Substitutions in a helical minibinder against an Actinomycetes GreA/GreB domain protein

The binder covered a hydrophobic patch of leucine and valine side chains on a target helix, together with neighbouring loops rich in arginine. The target was a transcription elongation factor GreA/GreB C-terminal domain-containing protein from Actinomycetes, possibly represented by only one domain, and the binder was 67 residues long. All structures and binding outcomes described here were computed, and none was measured.

Target sequence: MRAEGDQEDWTRHRREVFEAKEQALQAAREAEHEKATAMIREAVARYQAAGIAPVALRARPYRGNGTIRTSLTGWYLKQDRSLAVDDQGRYYVMRVDGSLVARLRGATPEPGMAPLIVGRGARDGDTFRLEELLEMRLQDPVTA

Starting binder sequence: QEMTLEELRRELRAGRAAMREFRRAIRRVASQGGEASRRRLRELLERFREFLEFFREVEEEYRRRSQ

In silico complex, binder last:
Amino acid sequence: MRAEGDQEDWTRHRREVFEAKEQALQAAREAEHEKATAMIREAVARYQAAGIAPVALRARPYRGNGTIRTSLTGWYLKQDRSLAVDDQGRYYVMRVDGSLVARLRGATPEPGMAPLIVGRGARDGDTFRLEELLEMRLQDPVTA
Amino acid sequence: QEMTLEELRRELRAGRAAMREFRRAIRRVASQGGEASRRRLRELLERFREFLEFFREVEEEYRRRSQ
Repeated sequence: MRAEGDQEDWTRHRREVFEAKEQALQAAREAEHEKATAMIREAVARYQAAGIAPVALRARPYRGNGTIRTSLTGWYLKQDRSLAVDDQGRYYVMRVDGSLVARLRGATPEPGMAPLIVGRGARDGDTFRLEELLEMRLQDPVTA
Repeated sequence: QEMTLEELRRELRAGRAAMREFRRAIRRVASQGGEASRRRLRELLERFREFLEFFREVEEEYRRRSQ
């Protein structure tokens, strides 16, 4: 049986370990985002030099059919138009809430954390390295 | 997850309010002259047509579920 002081020490230690793990995970996500953002900025510079014009980006609603106008201009990364980037290196999942108001006024997703591996957790054939996707779009841009 | 009847009612109310605001915007642009104004008007009308398709879908769903 633990004494009262030992139980409190064990509880404090567990909390400290949990918090440290949480901070390390956050730092890793931020580092990945910074590296991915730099890759996106470099790729966008190449798109512009190659004369690949940005397009008006549309998003898909979480529910229902059709697409929703956004205020974004940029380049789609995938043929299904589910992912896009802008000229400042921001990364977007092109999904929005498809309310009636959004279908009339439009809706714009917030930029997300850019990953180095796109589609993680999907089937193997649907997972890409960000660098590979960016290069593919240089060779084969997705139109509006 | 399907919307509740109350959520559908709220969507329709917001949609009607948005329609009123949008009609005012159309009238404002229509009262302006020039090619830029005509281009803007065409854009607004196309958006309104697209919106009406979805609005009717929500109306039909509400009517069906409220029977």

In the starting model, binder Phe22, Phe51, Phe55 and Val58 gathered around target Leu100 and Leu104, while binder Phe54 rested against target Asn65 and Arg103. Salt bridges and hydrogen bonds supplemented this packing. Each mutant was made from, and compared with, the best design up to that point, called the working design.

Changing arginine 47 to phenylalanine and phenylalanine 51 to isoleucine gave a far poorer predicted binder. On the binder's second helix, Arg47 had lain against target Arg69 despite their like charges and hydrogen-bonded to the backbone of target Leu104, while Phe51 had spanned target Leu100 and Leu104. The mutant could not be placed reliably. Losing either the hydrogen-bond donor or the ring at position 51 could have been responsible.

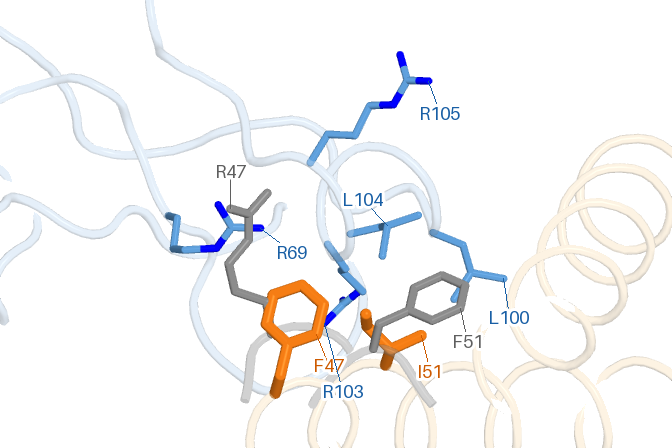
Binder arginine 47 to phenylalanine and phenylalanine 51 to isoleucine, with old side chains gray, new ones orange and target residues, including Arg69, Leu100 and Leu104, blue. Only one of the repeated predictions is pictured each time, with dashes for its possible hydrogen bonds; some don't hold up in repeat predictions, and the text doesn't count them.

Together, glutamine 1 to serine, glutamate 2 to proline and glutamate 21 to alanine were predicted to strengthen binding. In the binder's opening loop, Ser1 kept the backbone hydrogen bond to target Arg63, and Pro2 gave up a marginal contact with it. Ala21, on the first helix, lost a salt bridge to target Arg105, and the bridge from binder Glu50 to target Arg58 also disappeared. These losses did not explain the gain. All three substitutions entered the working design.

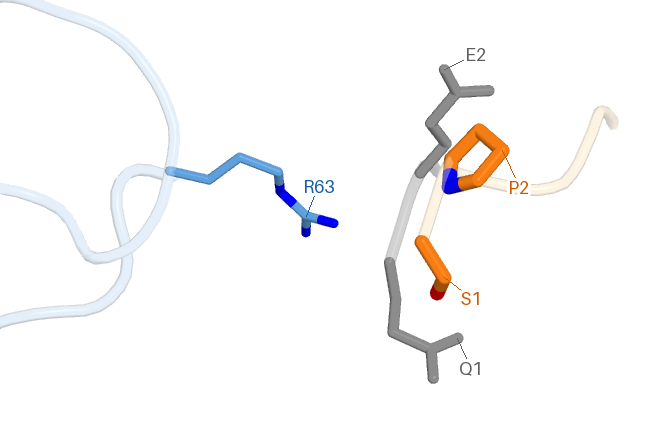
Binder glutamine 1 to serine and glutamate 2 to proline, beside target Arg63.

The mutant carrying glutamate 43 to aspartate was far inferior by the score. Glu43, on the second helix, had made no lasting contact with the target, yet shortening it left no dependable model of the complex. The contacts offered no explanation.

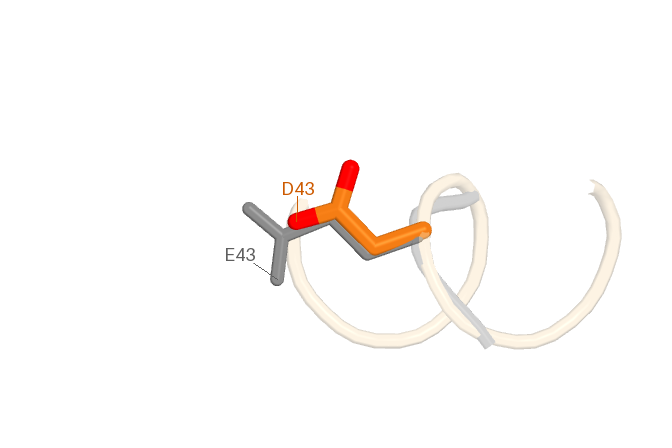
Binder glutamate 43 to aspartate, overlaid on the earlier pose, with no target residue near enough to draw.

Combining methionine 3 to glutamate, alanine 18 to tyrosine and phenylalanine 54 to valine was predicted to weaken binding greatly. Met3 had grazed target Arg63, Ala18 had just reached target Val101, Leu104 and Arg105, and Phe54 had covered target Asn65 and Arg103. Tyrosine may have been too bulky so near the target helix, but the mutant's placement was uncertain and the three effects could not be separated.

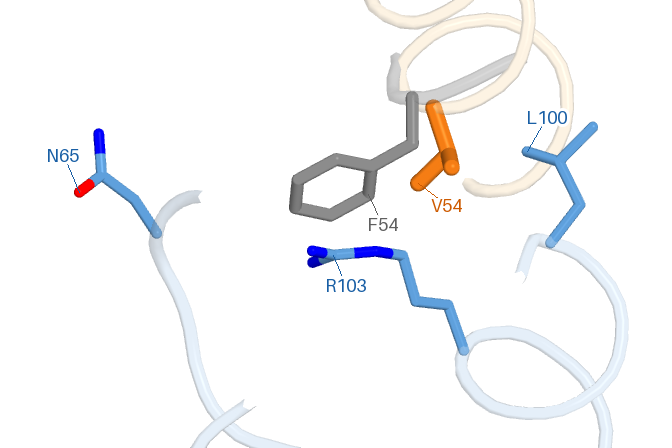
Binder phenylalanine 54 to valine, with target Asn65, Leu100 and Arg103.

Methionine 3 to leucine with phenylalanine 51 to leucine made a much poorer predicted binder. No convincing bound arrangement emerged. Because Met3 had only brushed target Arg63, whereas Phe51 had engaged target Leu100 and Leu104, loss of the broad aromatic ring seemed the likelier cause.

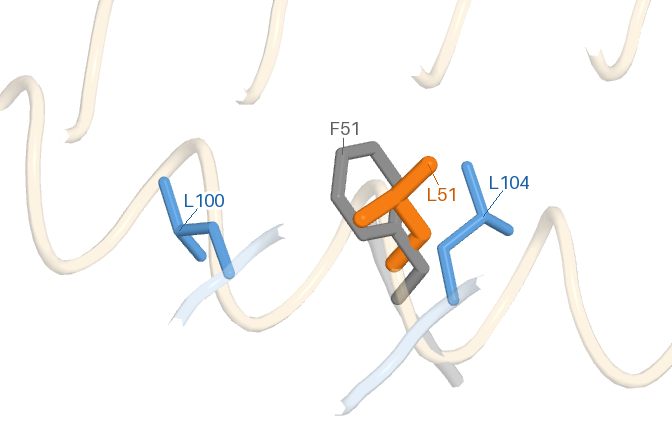
Binder phenylalanine 51 to leucine, overlaid on the earlier pose beside target Leu100 and Leu104.

A mutant with glutamate 11 to aspartate, alanine 14 to valine and phenylalanine 54 to tyrosine was markedly inferior by the score. On the first helix, Glu11 had leaned on target Ser99 and hydrogen-bonded to the backbone of target Leu100, and Ala14 had skimmed target Val101. The new contacts could not be established. Aspartate may have been too short for that bond, or the added bulk at positions 14 and 54 may have fitted poorly.

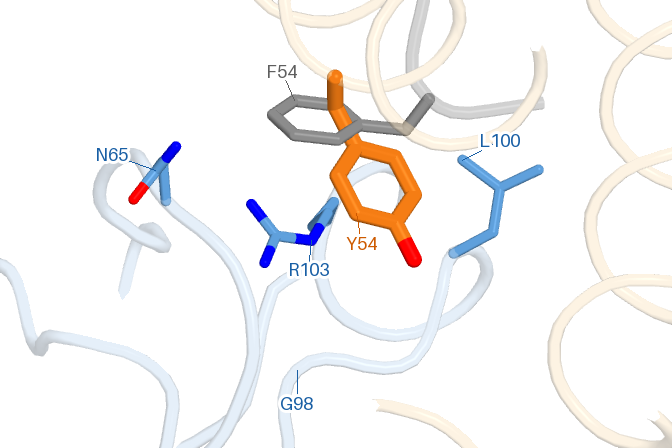
Binder phenylalanine 54 to tyrosine, among target Asn65, Gly98, Leu100 and Arg103.

On its own, phenylalanine 22 to leucine was predicted to weaken binding sharply. Phe22 had reached from the first helix to target Leu104, and the mutant had no well-defined position on the target. Hydrophobic character alone was apparently insufficient here in this working design, suggesting that the ring's size or shape mattered.

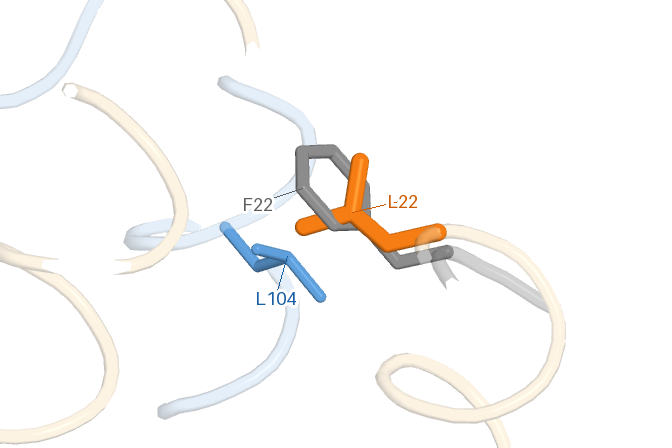
Binder phenylalanine 22 to leucine, next to target Leu104.

Changing methionine 3 to leucine, phenylalanine 22 to valine and phenylalanine 54 to aspartate produced a far poorer predicted binder. Leu3 settled against target Arg63, which also gained a salt bridge from binder Glu7. Val22 still met target Leu104, and Asp54 retained target Arg103 but lost Asn65. The added contacts apparently did not offset the removal of both rings.

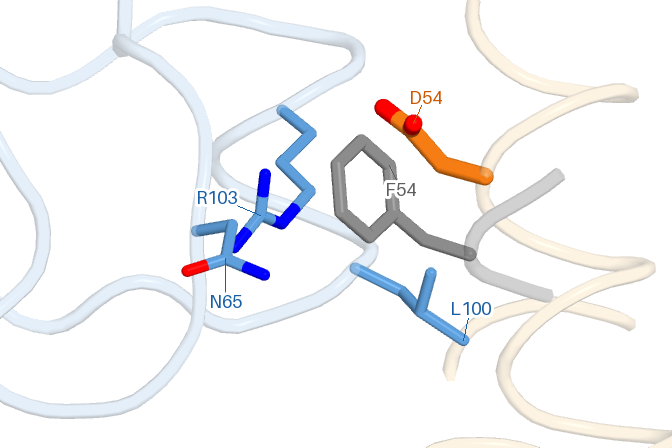
Binder phenylalanine 54 to aspartate, with target Asn65, Leu100 and Arg103.

Phenylalanine 22 to valine alone was far inferior by the score. The complex was too uncertain to show whether the contact with target Leu104 survived. As with leucine, a smaller side chain seemed unable to replace the ring in this background.

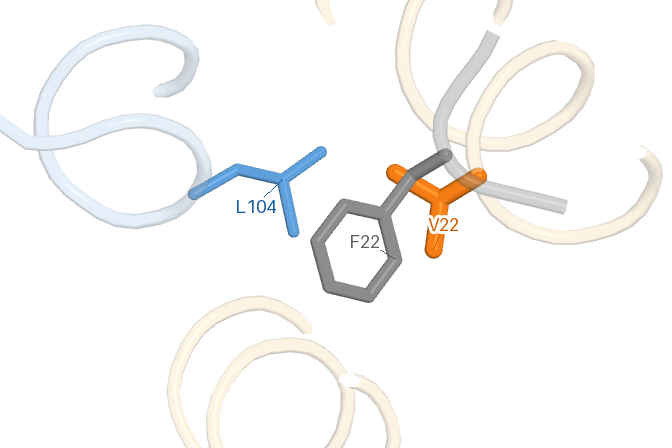
Binder phenylalanine 22 to valine, next to target Leu104.

Pairing phenylalanine 22 to valine with phenylalanine 54 to aspartate was predicted to weaken binding greatly. Val22 stayed against target Leu104, and Asp54 formed a salt bridge with target Arg103 while losing target Asn65. Binder Arg47 also lost its hydrogen bond to the target backbone. A complementary charge was thus not enough to rescue the valine mutant.

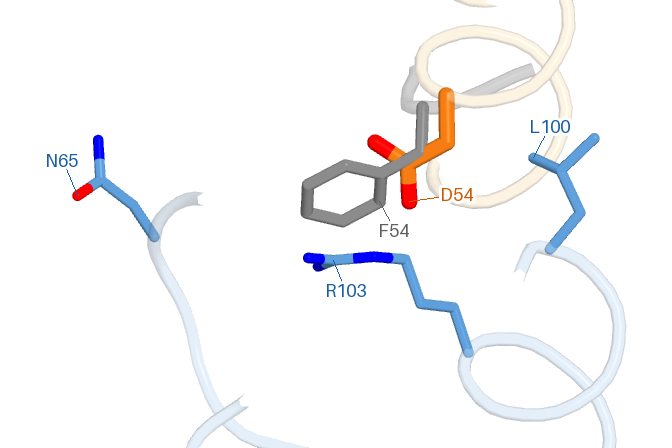
Target Asn65, Leu100 and Arg103 around the binder's phenylalanine 54 to aspartate substitution.

With phenylalanine 22 to leucine, arginine 47 to valine and phenylalanine 54 to asparagine, the design became a much poorer predicted binder. The original residues had contacted target Leu104, Arg69, Asn65 and Arg103, and their replacements could not be located with confidence. Leu22 had already caused a large decline alone, so little could be inferred about the other two.

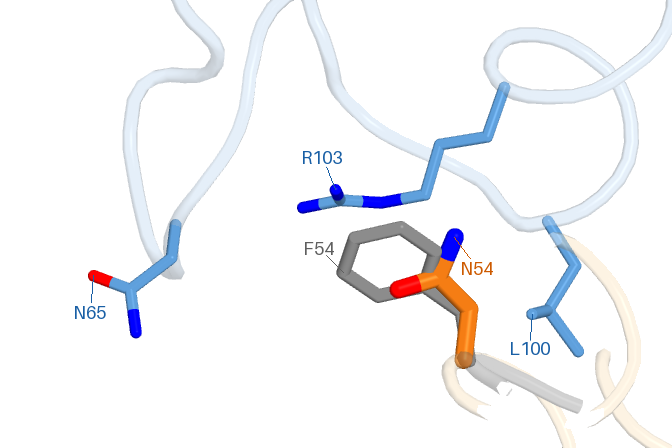
Binder phenylalanine 54 to asparagine, with target Asn65, Leu100 and Arg103.

Serine 1 to asparagine, glutamate 11 to arginine and phenylalanine 55 to leucine together proved far inferior by the score. Ser1 had bonded through the backbone to target Arg63, Glu11 had engaged target Ser99 and Leu100, and Phe55 had also rested on Leu100. No trustworthy complex resulted. Arginine could not have replaced glutamate as a hydrogen-bond acceptor and added positive charge near a basic surface, a plausible but unisolated cause.

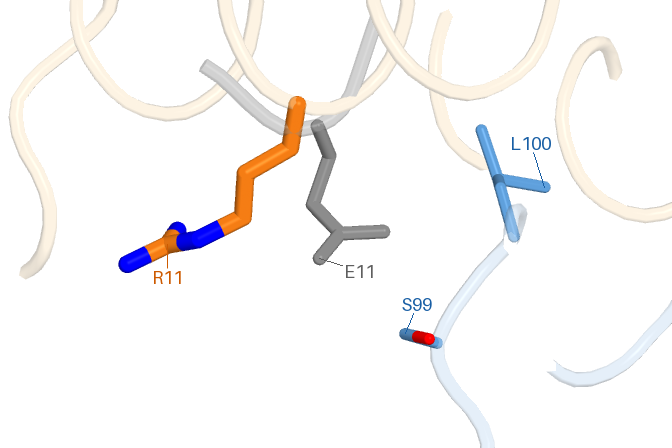
Binder glutamate 11 to arginine, overlaid on the earlier pose beside target Ser99 and Leu100.

Changing arginine 47 to leucine, phenylalanine 51 to glutamine and phenylalanine 54 to leucine was predicted to weaken binding severely. These positions, on successive turns of the second helix, had contacted target Asn65, Arg69, Leu100, Arg103 and Leu104. The mutant's orientation was unresolved, although a polar glutamine would probably have suited the target leucines poorly.

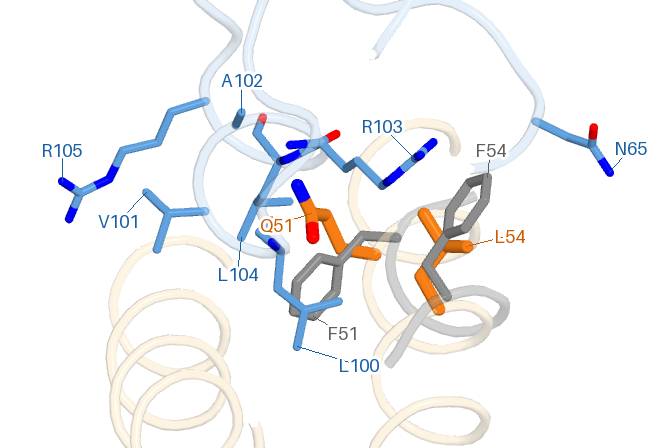
Binder phenylalanine 51 to glutamine and phenylalanine 54 to leucine, overlaid on the earlier pose near target Asn65, Leu100, Arg103 and Leu104.

Valine 58 to tyrosine yielded a better predicted binder. Like valine, the tyrosine lay against target Leu100 from the second helix, and its larger ring may have covered that leucine more fully. Elsewhere, binder Glu7 gained a salt bridge with target Arg63 and binder Ala18 closed onto target Val101, suggesting a snugger fit. Tyr58 was carried into the working design.

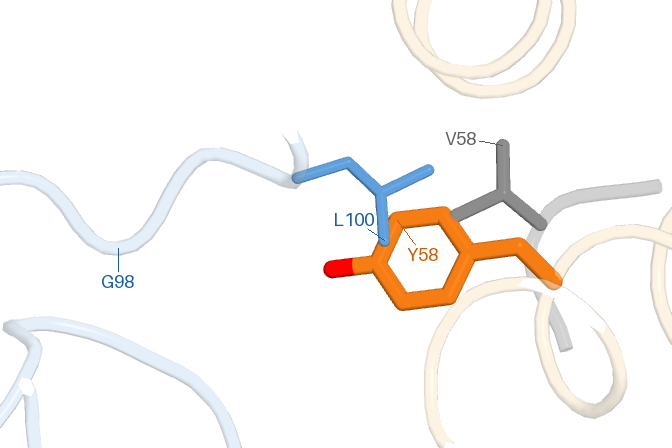
Binder valine 58 to tyrosine, beside target Gly98 and Leu100.

Methionine 3 to tryptophan left predicted binding essentially unchanged. Tryptophan lay against target Arg63, which methionine had scarcely reached. Aromatic rings often pair well with arginine, but this contact from the binder's terminal loop brought no evident benefit, and Met3 was retained.

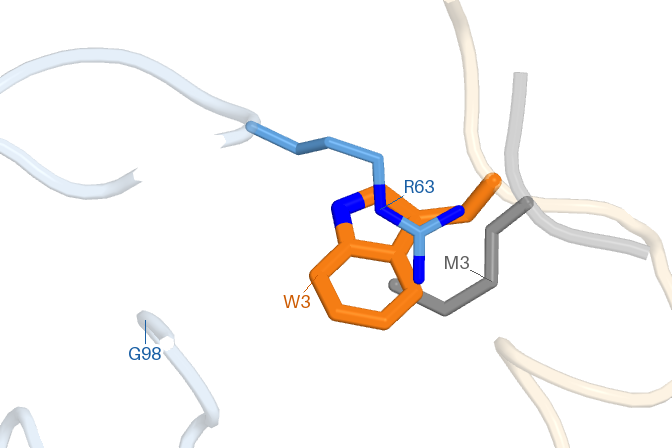
Binder methionine 3 to tryptophan, with target Arg63 and Gly98.

The mutant combining glutamate 43 to aspartate with phenylalanine 48 to leucine was superior by the score. Asp43 came into faint contact with target Arg69, Leu48 grazed target Leu104 as phenylalanine had, and binder Arg47 lost its hydrogen bond to the target backbone. These second-helix contacts did not account for the gain. Asp43 alone had been strongly unfavorable earlier, so its effect may have depended on Leu48 or Tyr58. Both substitutions joined the working design.

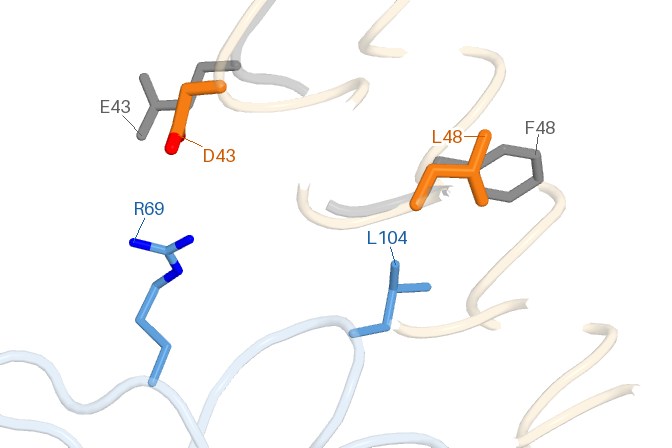
Binder glutamate 43 to aspartate and phenylalanine 48 to leucine, with target Arg69 and Leu104.

Alanine 25 to glutamate with arginine 42 to alanine was about equivalent by the score. Neither helical position made a persistent target contact before or after, consistent with the neutral result despite the shift toward negative charge. The pair was not adopted.

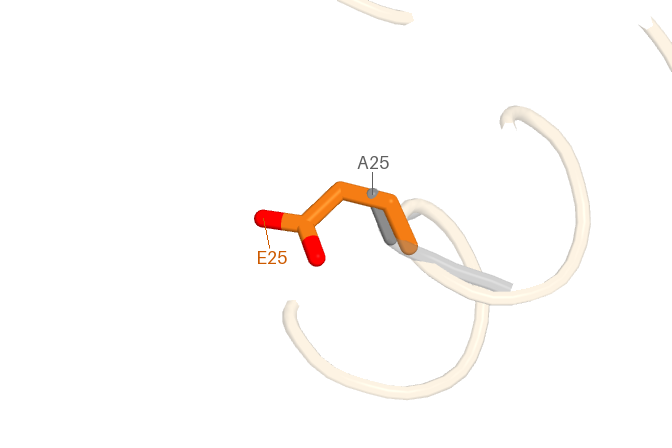
Binder alanine 25 to glutamate, with no target residue near enough to draw.

Phenylalanine 22 to valine with phenylalanine 54 to proline gave a comparable predicted binder. Val22 kept contact with target Leu104, and Pro54 kept target Arg103 but not Asn65. Binder Glu46 gained a salt bridge with target Arg69 and binder Arg47 recovered its bond to the target backbone, while binder Ala18 lost its packing against target Val101. This tolerance was notable, since Val22 had been costly before and proline tends to disrupt helices. The new polar contacts, or the presence of Tyr58, Asp43 and Leu48, may have compensated. The working design stayed as it was.

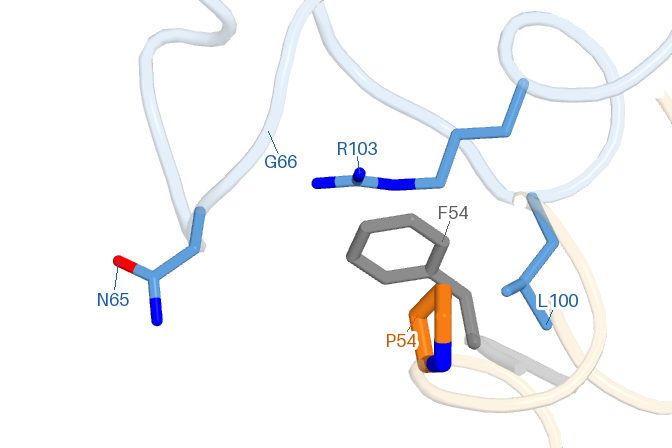
Binder phenylalanine 54 to proline, among target Asn65, Gly66, Leu100 and Arg103.

The best design overall differed from the start by Ser1, Pro2, Ala21, Asp43, Leu48 and Tyr58. It was a far better predicted binder than the starting design, with a confidently modelled interface in which binder Glu50 again formed a salt bridge with target Arg58.

Final binder sequence: SPMTLEELRRELRAGRAAMRAFRRAIRRVASQGGEASRRRLRDLLERLREFLEFFREYEEEYRRRSQ

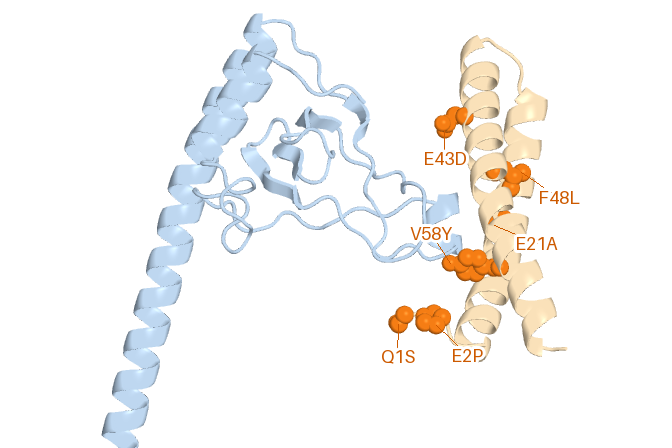
The final complex, with the target pale blue, the binder pale orange and side chains that differ from the start as orange spheres.

The predictions favored broad hydrophobic coverage of the target helix. Binder Phe22 and Phe51 covered target Leu104, Phe51 and Tyr58 covered target Leu100, and the small Ala18 fitted against target Val101. Tyrosine at position 58 was the only improvement traced to a single substitution. Around this core, the favored binder kept a glutamate at position 11 to accept a hydrogen bond from the target backbone, an acidic residue at 50 for target Arg58, a long arginine at 47 alongside target Arg69, and a phenylalanine at 54 against target Asn65 and Arg103.

The predictions generally disfavored shrinking binder Phe22 or replacing Phe54, although the best design tolerated valine and proline there together. Mutants that altered binder Glu11, Ala18, Arg47, Phe51 or Phe55 all fared much worse, but each carried other substitutions, so the case for preserving any one of these was suggestive only. Extra peripheral contacts and salt bridges did not reliably strengthen predicted binding, and a substitution's outcome in one working design was an uncertain guide to its effect in another.